User: How does a small protein grip a patch of β-sheet where oily side chains lie among charged ones? The target is a DUF1579 domain-containing protein from Actinomycetes, and the binder is a 68-residue minibinder.

Target: MNALGTHLLADEAAPQLDAFSRFNGSWDLEWSRPGDPVAPTSLTGELHFGTVLGGRAIQDVWIVPAGSIRDDEKRFAFHGTTIRFFDDALGAWRSTWVEPIQGRVRKFIGRRVGDEMHLVSTDEDPFLRWRFTEVGPDSFVWLGEYSDDEARTWRLEEKMVATRR

Starting binder: MKKKFKLGGFVLSTEEDRKLFLKLFNLIPDGDDKEAEELVKKHPKFKKVENVLIRVFGPEDIKPIRKK

Folding the sequences together gives this model.
């Protein structure tokens, strides 16, 4: 492990980070864009969560499709990372997605809502909501939704069915 | 051209707007609906923010609208 990894990776999250540290480990993904007629029915992917920055943040890496990217998959492919920390002054998680294949930087704030984690975008048009739903120890469903009516209604854009490795 | 609602305009805006946003945001999960309403009454531009935050993060008993 190089010096970056040594100073990035941490063994344990601070206890208040358990809303996301519970996802630590590796997951197999089934990705889809329900209702998009030009998207494939599904692609496989992988997801890895870990504790970083001295136990103060949780980082993930999302990869779709898993393995090599074929030419006909490039428009749907992503390999990105999120860093999340709980901002005590805000009383919420701050979450930043960075994905260079599609050229995206997306910022969210989030809180636990019932048994789910809800993240909403600060600077996106349309307004985005990313949810971790149906959360169990070895599975969850992630939903990427958007609203054009100030969160009165939501349309599903992306779905990830995750199974722990 | 119609501007879309963006939370960033309140979270990352002027210091005054950011402080008001933080105060409003911290009232909503605790069900302090009356205090949040008084804050928005004094600062009407935060009415959209309040509604969005309640719809997304509010407990069920203080949400103005429920969706299933």
């Amino acid at each position: 492990m190089n010096a970056l990894g040594t100073h990035l990776l941490a063994d344990e999250a601070a206890p208040q980070l358990d809303a996301f540290s519970r996802f630590n480990g590796s997951w197999d993904l089934e990705w889809s864009r329900p209702g998009d007629p030009v998207a494939p029915t599904s692609l496989t992917g992988e997801l890895h969560f870990g504790t970083v920055l001295g136990g103060r943040a949780i980082q993930d890496v999302w990869i779709v499709p898993a393995g090599s990217i074929r030419d006909d998959e490039k428009r749907f492919a992503f390999h990105g990372t999120t860093i999340r920390f709980f901002d005590d002054a805000l009383g919420a998680w701050r979450s930043t997605w960075v994905e260079p294949i599609q050229g995206r930087v997306r910022k969210f704030i989030g809180r636990r809502v019932g048994d789910e984690m809800h993240l909403v975008s600060t600077d996106e048009d349309p307004f985005l909501r990313w949810r971790f739903t149906e959360v169990g120890p070895d599975s969850f469903v992630w939903l990427g939704e958007y609203s054009d009516d100030e969160a009165r209604t939501w349309r599903l854009e992306e779905k990830m069915v995750a199974t722990r490795r | 051209m119609k501007k879309k609602f963006k939370l960033g305009g309140f979270v990352l805006s002027t210091e005054e707007d950011r402080k008001l946003f933080l105060k409003l945001f911290n009232l909503i999960p605790d069900g302090d609906d009356k205090e949040a309403e008084e804050l928005v009454k004094k600062h009407p531009k935060f009415k959209k923010v309040e509604n969005v935050l309640i719809r997304v993060f509010g407990p069920e008993d203080i949400k103005p609208i429920r969706k299933k």

Reply: It has to cover nonpolar target residues such as I109, V120 and F127 while leaving nearby charges, including R111, E150 and R152, with water or a polar partner. Every structure and effect here comes from comparing computed models, not from measurement. Residues numbered above 68 always belong to the target.

User: Could K48→R, in the binder's third helix, give it a tighter hold?

Reply: Yes, the predicted hold is tighter. Arginine keeps lysine's salt bridge to target E150, though it no longer packs against that residue, and the backbone of binder V56 gains a hydrogen bond to H118. The broader charged group may pair with the carboxylate in a way that seats the helix better. This design becomes the parent.

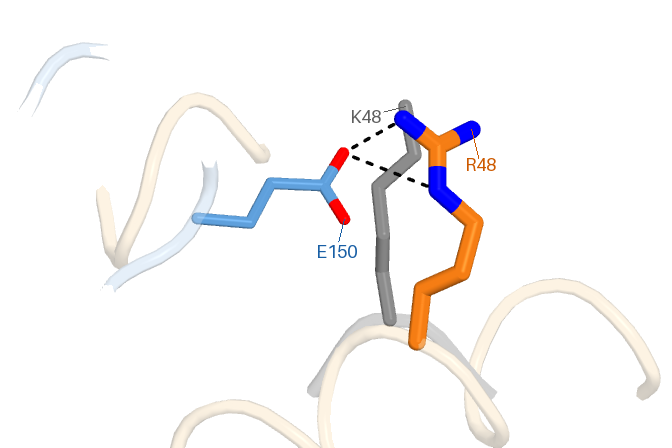
K48→R beside target E150, with the old side chain gray, the new one orange and target residues blue. Only one of the repeated predictions is pictured each time, with dashes for its possible hydrogen bonds; the text counts only contacts that most of the models share.

User: Is the V52→R design a poorer binder than the parent?

Reply: Yes, it is predicted to be far poorer. Valine, on helix 3, rests against target F127 and E150, whereas the arginine design has no reliable placement. Despite the acid nearby, this spot probably suits a compact nonpolar group.

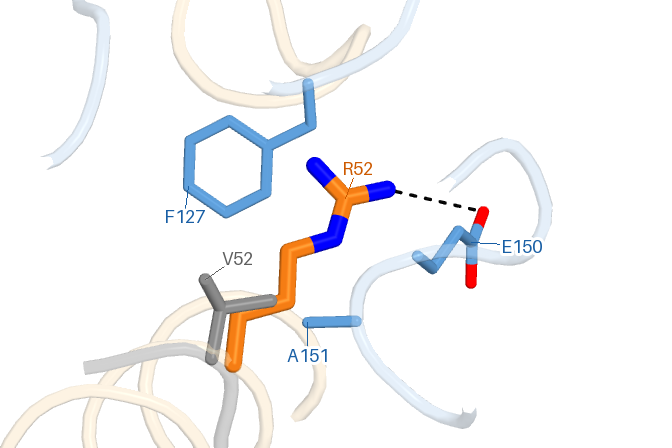
V52→R with target F127, E150 and A151.

User: How does G8→T affect recognition of the target?

Reply: Predicted recognition suffers. In the parent, this loop glycine only grazes target F127 and E150. Threonine touches D123 and forms a backbone hydrogen bond with T122, but the binder shifts and its K6 loses the equivalent bond. The new contacts apparently do not repay the rearrangement.

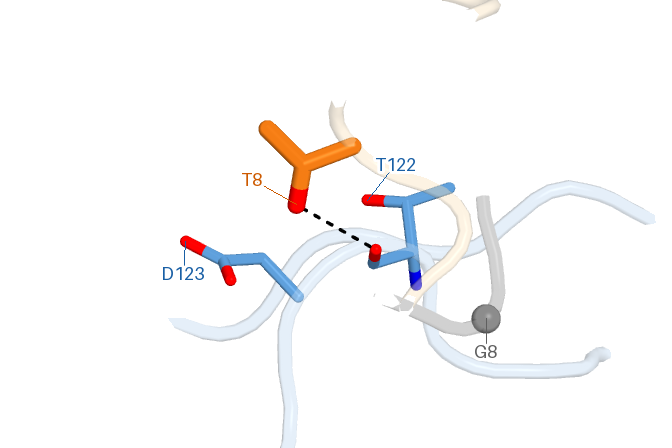
G8→T near target T122 and D123, with the parent overlaid on the new pose.

User: Does the G8→V design hold on as well as the parent?

Reply: No, it is expected to hold less well. Valine reaches target F127, but binder F10 leaves E150, V56 loses its bond to H118, and N26 switches partners from A89 to R111. One local gain seems to cost fit elsewhere.

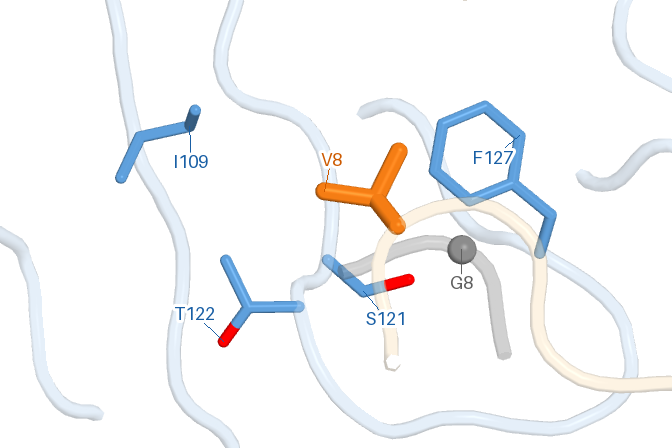
G8→V among target I109, S121, T122 and F127, with the parent overlaid on the new pose.

User: Is the K4→R design worse at binding?

Reply: No, the two are computed to be comparable. Either loop residue merely brushes target T122, and arginine also skims D123. Binder K6 gains a salt bridge to D125 while N26 loses its hydrogen bond to A89, perhaps an even trade. The parent keeps lysine.

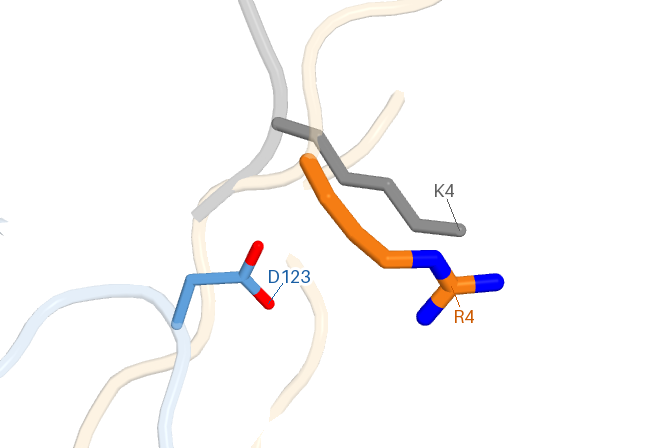
K4→R beside target D123.

User: Is P29→F bad news for binding?

Reply: No, the prediction is good news. In the parent, this helix 1 proline has no consistent target contact. Phenylalanine lies against R111, although the backbone of binder F25 loses its hydrogen bond there. Aromatic rings pair well with arginine's flat, charged group, which may explain the gain. The mutation is carried forward.

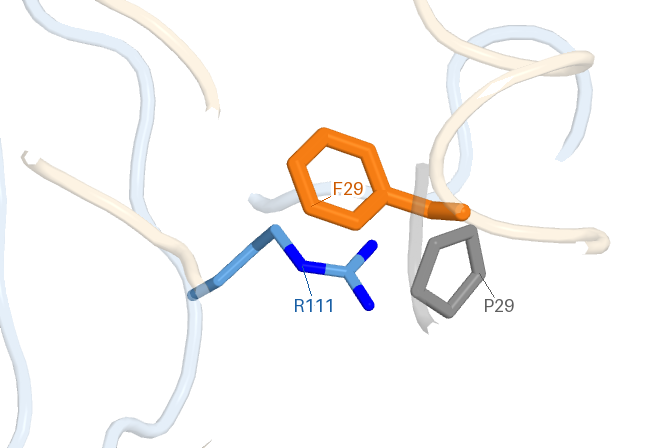
P29→F beside target R111.

User: Could R55→Y tighten the hold?

Reply: No, the modelled hold is much looser. This helix 3 arginine donates a hydrogen bond to the backbone of target E150 and lies along A151 and R152, despite the latter's positive charge. Tyrosine removes that repulsion but yields no dependable complex, suggesting that arginine's reach and bonding matter more.

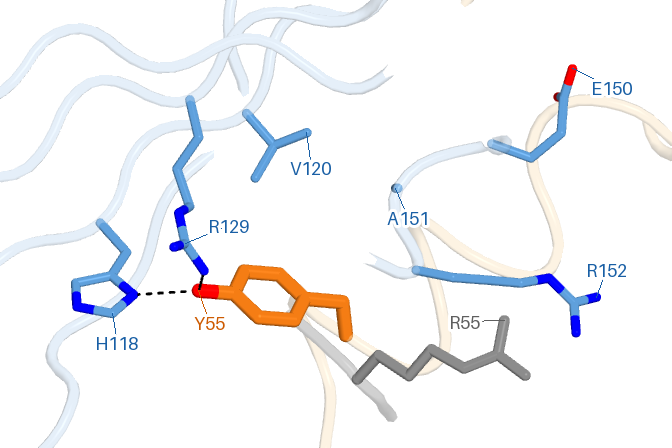
R55→Y with target H118, V120, R129, E150, A151 and R152.

User: Is the F10→L design a poorer binder than the parent?

Reply: No, it is predicted to be a better one. Both loop residues contact target E150, and binder F21 now meets I109. The smaller side chain may let the binder settle differently, though the local contacts do not explain the gain. L10 joins R48 and F29 in the parent.

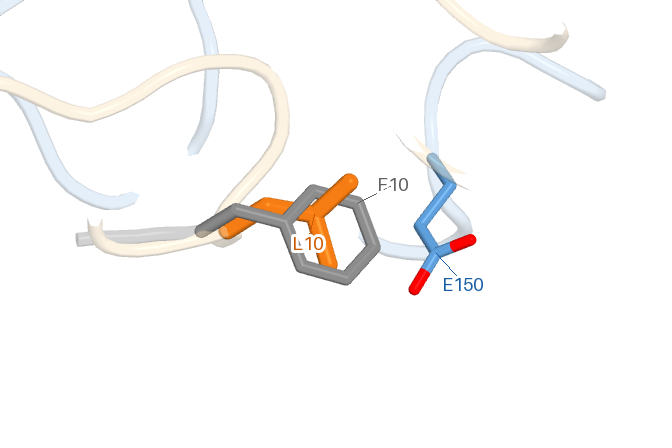
F10→L beside target E150.

User: What does V56→H do to recognition?

Reply: Recognition suffers badly in the prediction. From helix 3, valine nestles among target V120, F127 and W154. With histidine, no convincing arrangement emerges, plausibly because a larger, polar ring fits this oily cluster poorly.

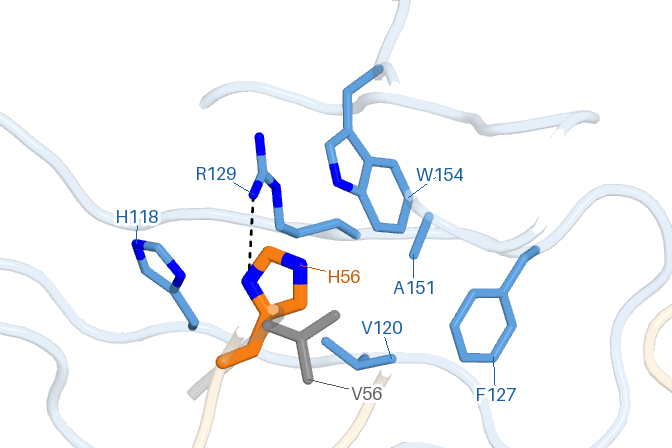
V56→H among target H118, V120, F127, R129, A151 and W154.

User: Does the F57→T design still hold on as well?

Reply: No, its computed hold is far weaker. This helix 3 phenylalanine spans target I109, G110, R111, H118 and V120. Threonine leaves the binder's position uncertain and is probably too small and polar to cover those strands.

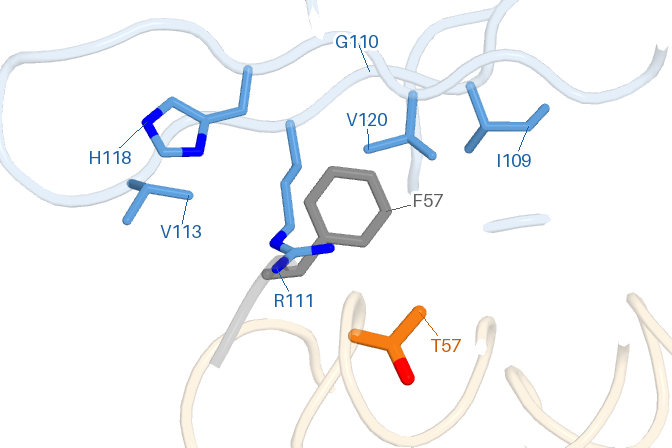
F57→T with target I109, G110, R111, V113, H118 and V120.

User: Is the G8→A design worse at binding than the parent?

Reply: Yes, predicted binding is much worse. The added methyl presses on target F127, which glycine hardly reaches, and the binder shifts. Its K3 loses a hydrogen bond to V105, contact with D123 and a salt bridge to E124, while F5 and L7 find new contacts. Since threonine and valine also hurt, the loop may need glycine's backbone freedom or its lack of a side chain.

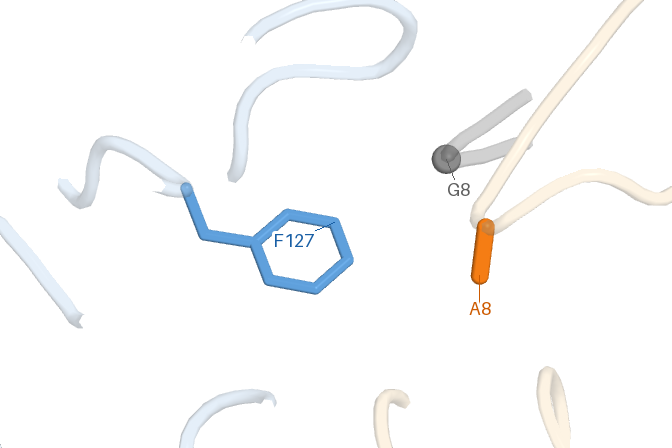
G8→A beside target F127, with the parent overlaid on the new pose.

User: Is F57→I bad news for binding?

Reply: Yes, very bad news for modelled binding. The ring's broad contact with the strands bearing I109 and V120 gives way to an unresolved complex. Isoleucine is also oily, so hydrophobicity alone seems insufficient.

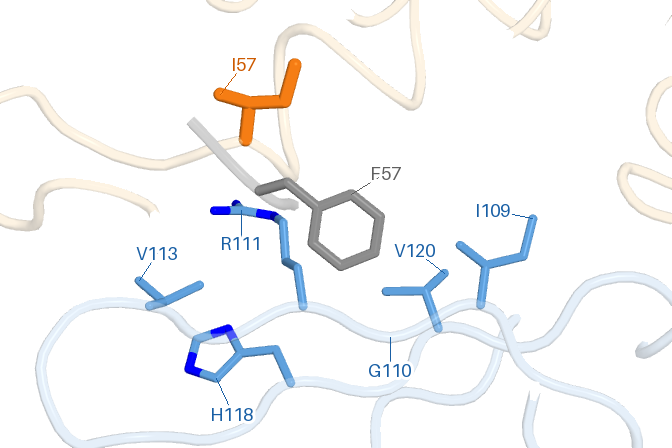
F57→I with target I109, G110, R111, V113, H118 and V120.

User: Could F57→E give a tighter hold?

Reply: No, a far looser hold is expected. Glutamate could in principle pair with target R111, but no trustworthy placement appears. Replacing the ring over I109 and V120 with a charge probably sacrifices packing and adds a cost for shedding water.

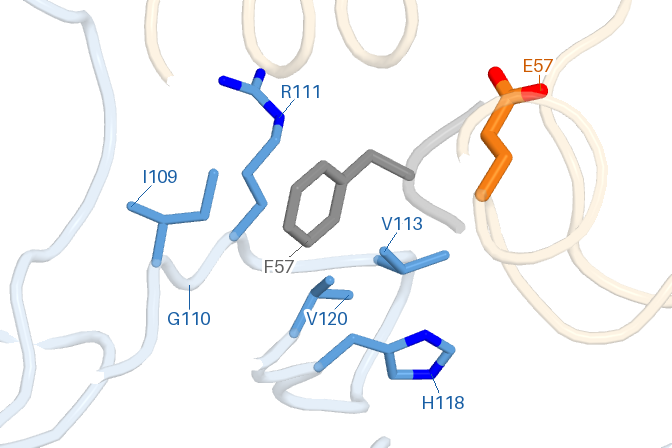
F57→E with target I109, G110, R111, V113, H118 and V120.

User: Is the R55→K design a poorer binder?

Reply: Yes, much poorer by prediction, with no settled way of docking. Lysine preserves the charge but lacks arginine's flat, branched tip. Taken with tyrosine, this suggests that bonding to the E150 backbone while lying along A151 and R152 requires arginine's shape.

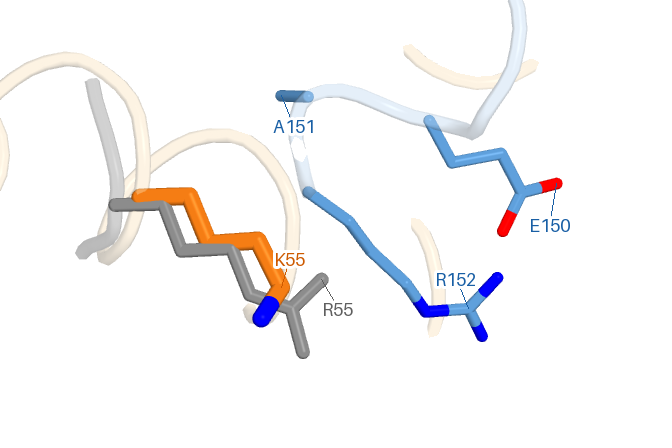
R55→K with target E150, A151 and R152.

User: How does L22→I affect recognition?

Reply: Predicted recognition looks essentially the same. Both isomers reach from helix 1 to target L90, a contact that seems tolerant of different branching. Leucine stays.

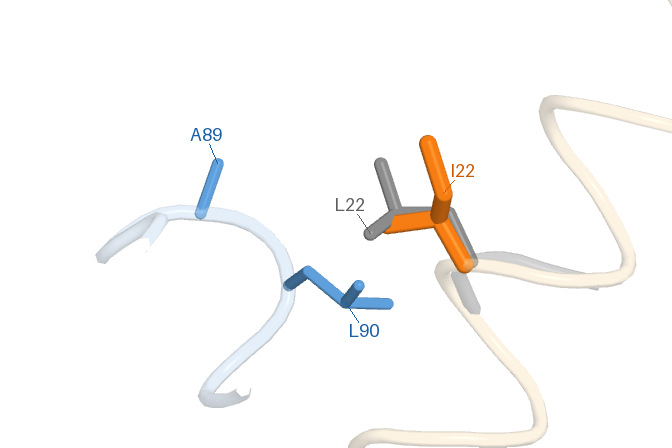
L22→I beside target A89 and L90.

User: Does the F57→W design hold on as well as the parent?

Reply: No, it is computed to hold far less well. Tryptophan is aromatic too, yet the binder cannot be placed with certainty. Its double ring may be too large for phenylalanine's seat over G110, between R111, H118 and V120.

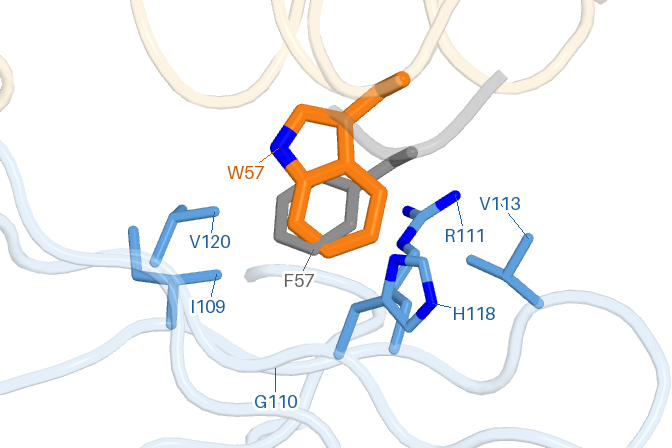
F57→W with target I109, G110, R111, V113, H118 and V120.

User: Which design ranks highest overall?

Reply: The one combining K48→R, P29→F and F10→L. It is predicted to bind far better than the start, with a confidently modelled interface.

Final binder: MKKKFKLGGLVLSTEEDRKLFLKLFNLIFDGDDKEAEELVKKHPKFKRVENVLIRVFGPEDIKPIRKK

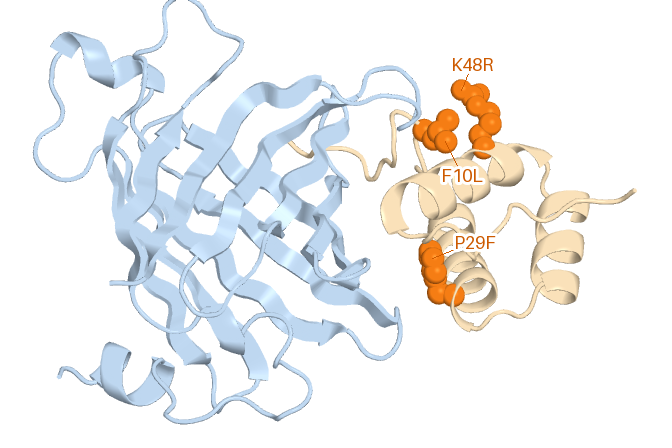
The final complex, with the target pale blue, the binder pale orange and the mutated side chains L10, F29 and R48 as orange spheres.

User: What does this target want from a binder?

Reply: The predictions favor an interface centred on helix 3: phenylalanine at 57 across the strands, compact valines at 52 and 56 against target F127, and arginines at 48 and 55 for the side chain and backbone of E150, respectively.

On helix 1, they favor leucine or isoleucine at 22 against target L90 and phenylalanine at 29 against R111, with binder F21 and F25 covering more of the surface. In the loop, they favor glycine at 8 and leucine at 10, while binder K3 and K6 pair with target E124 and D125. Position 4 accepts lysine or arginine.

They argue against adding a side chain at 8, putting large polar groups at 52 or 56, or replacing R55 or F57, even with chemically similar residues.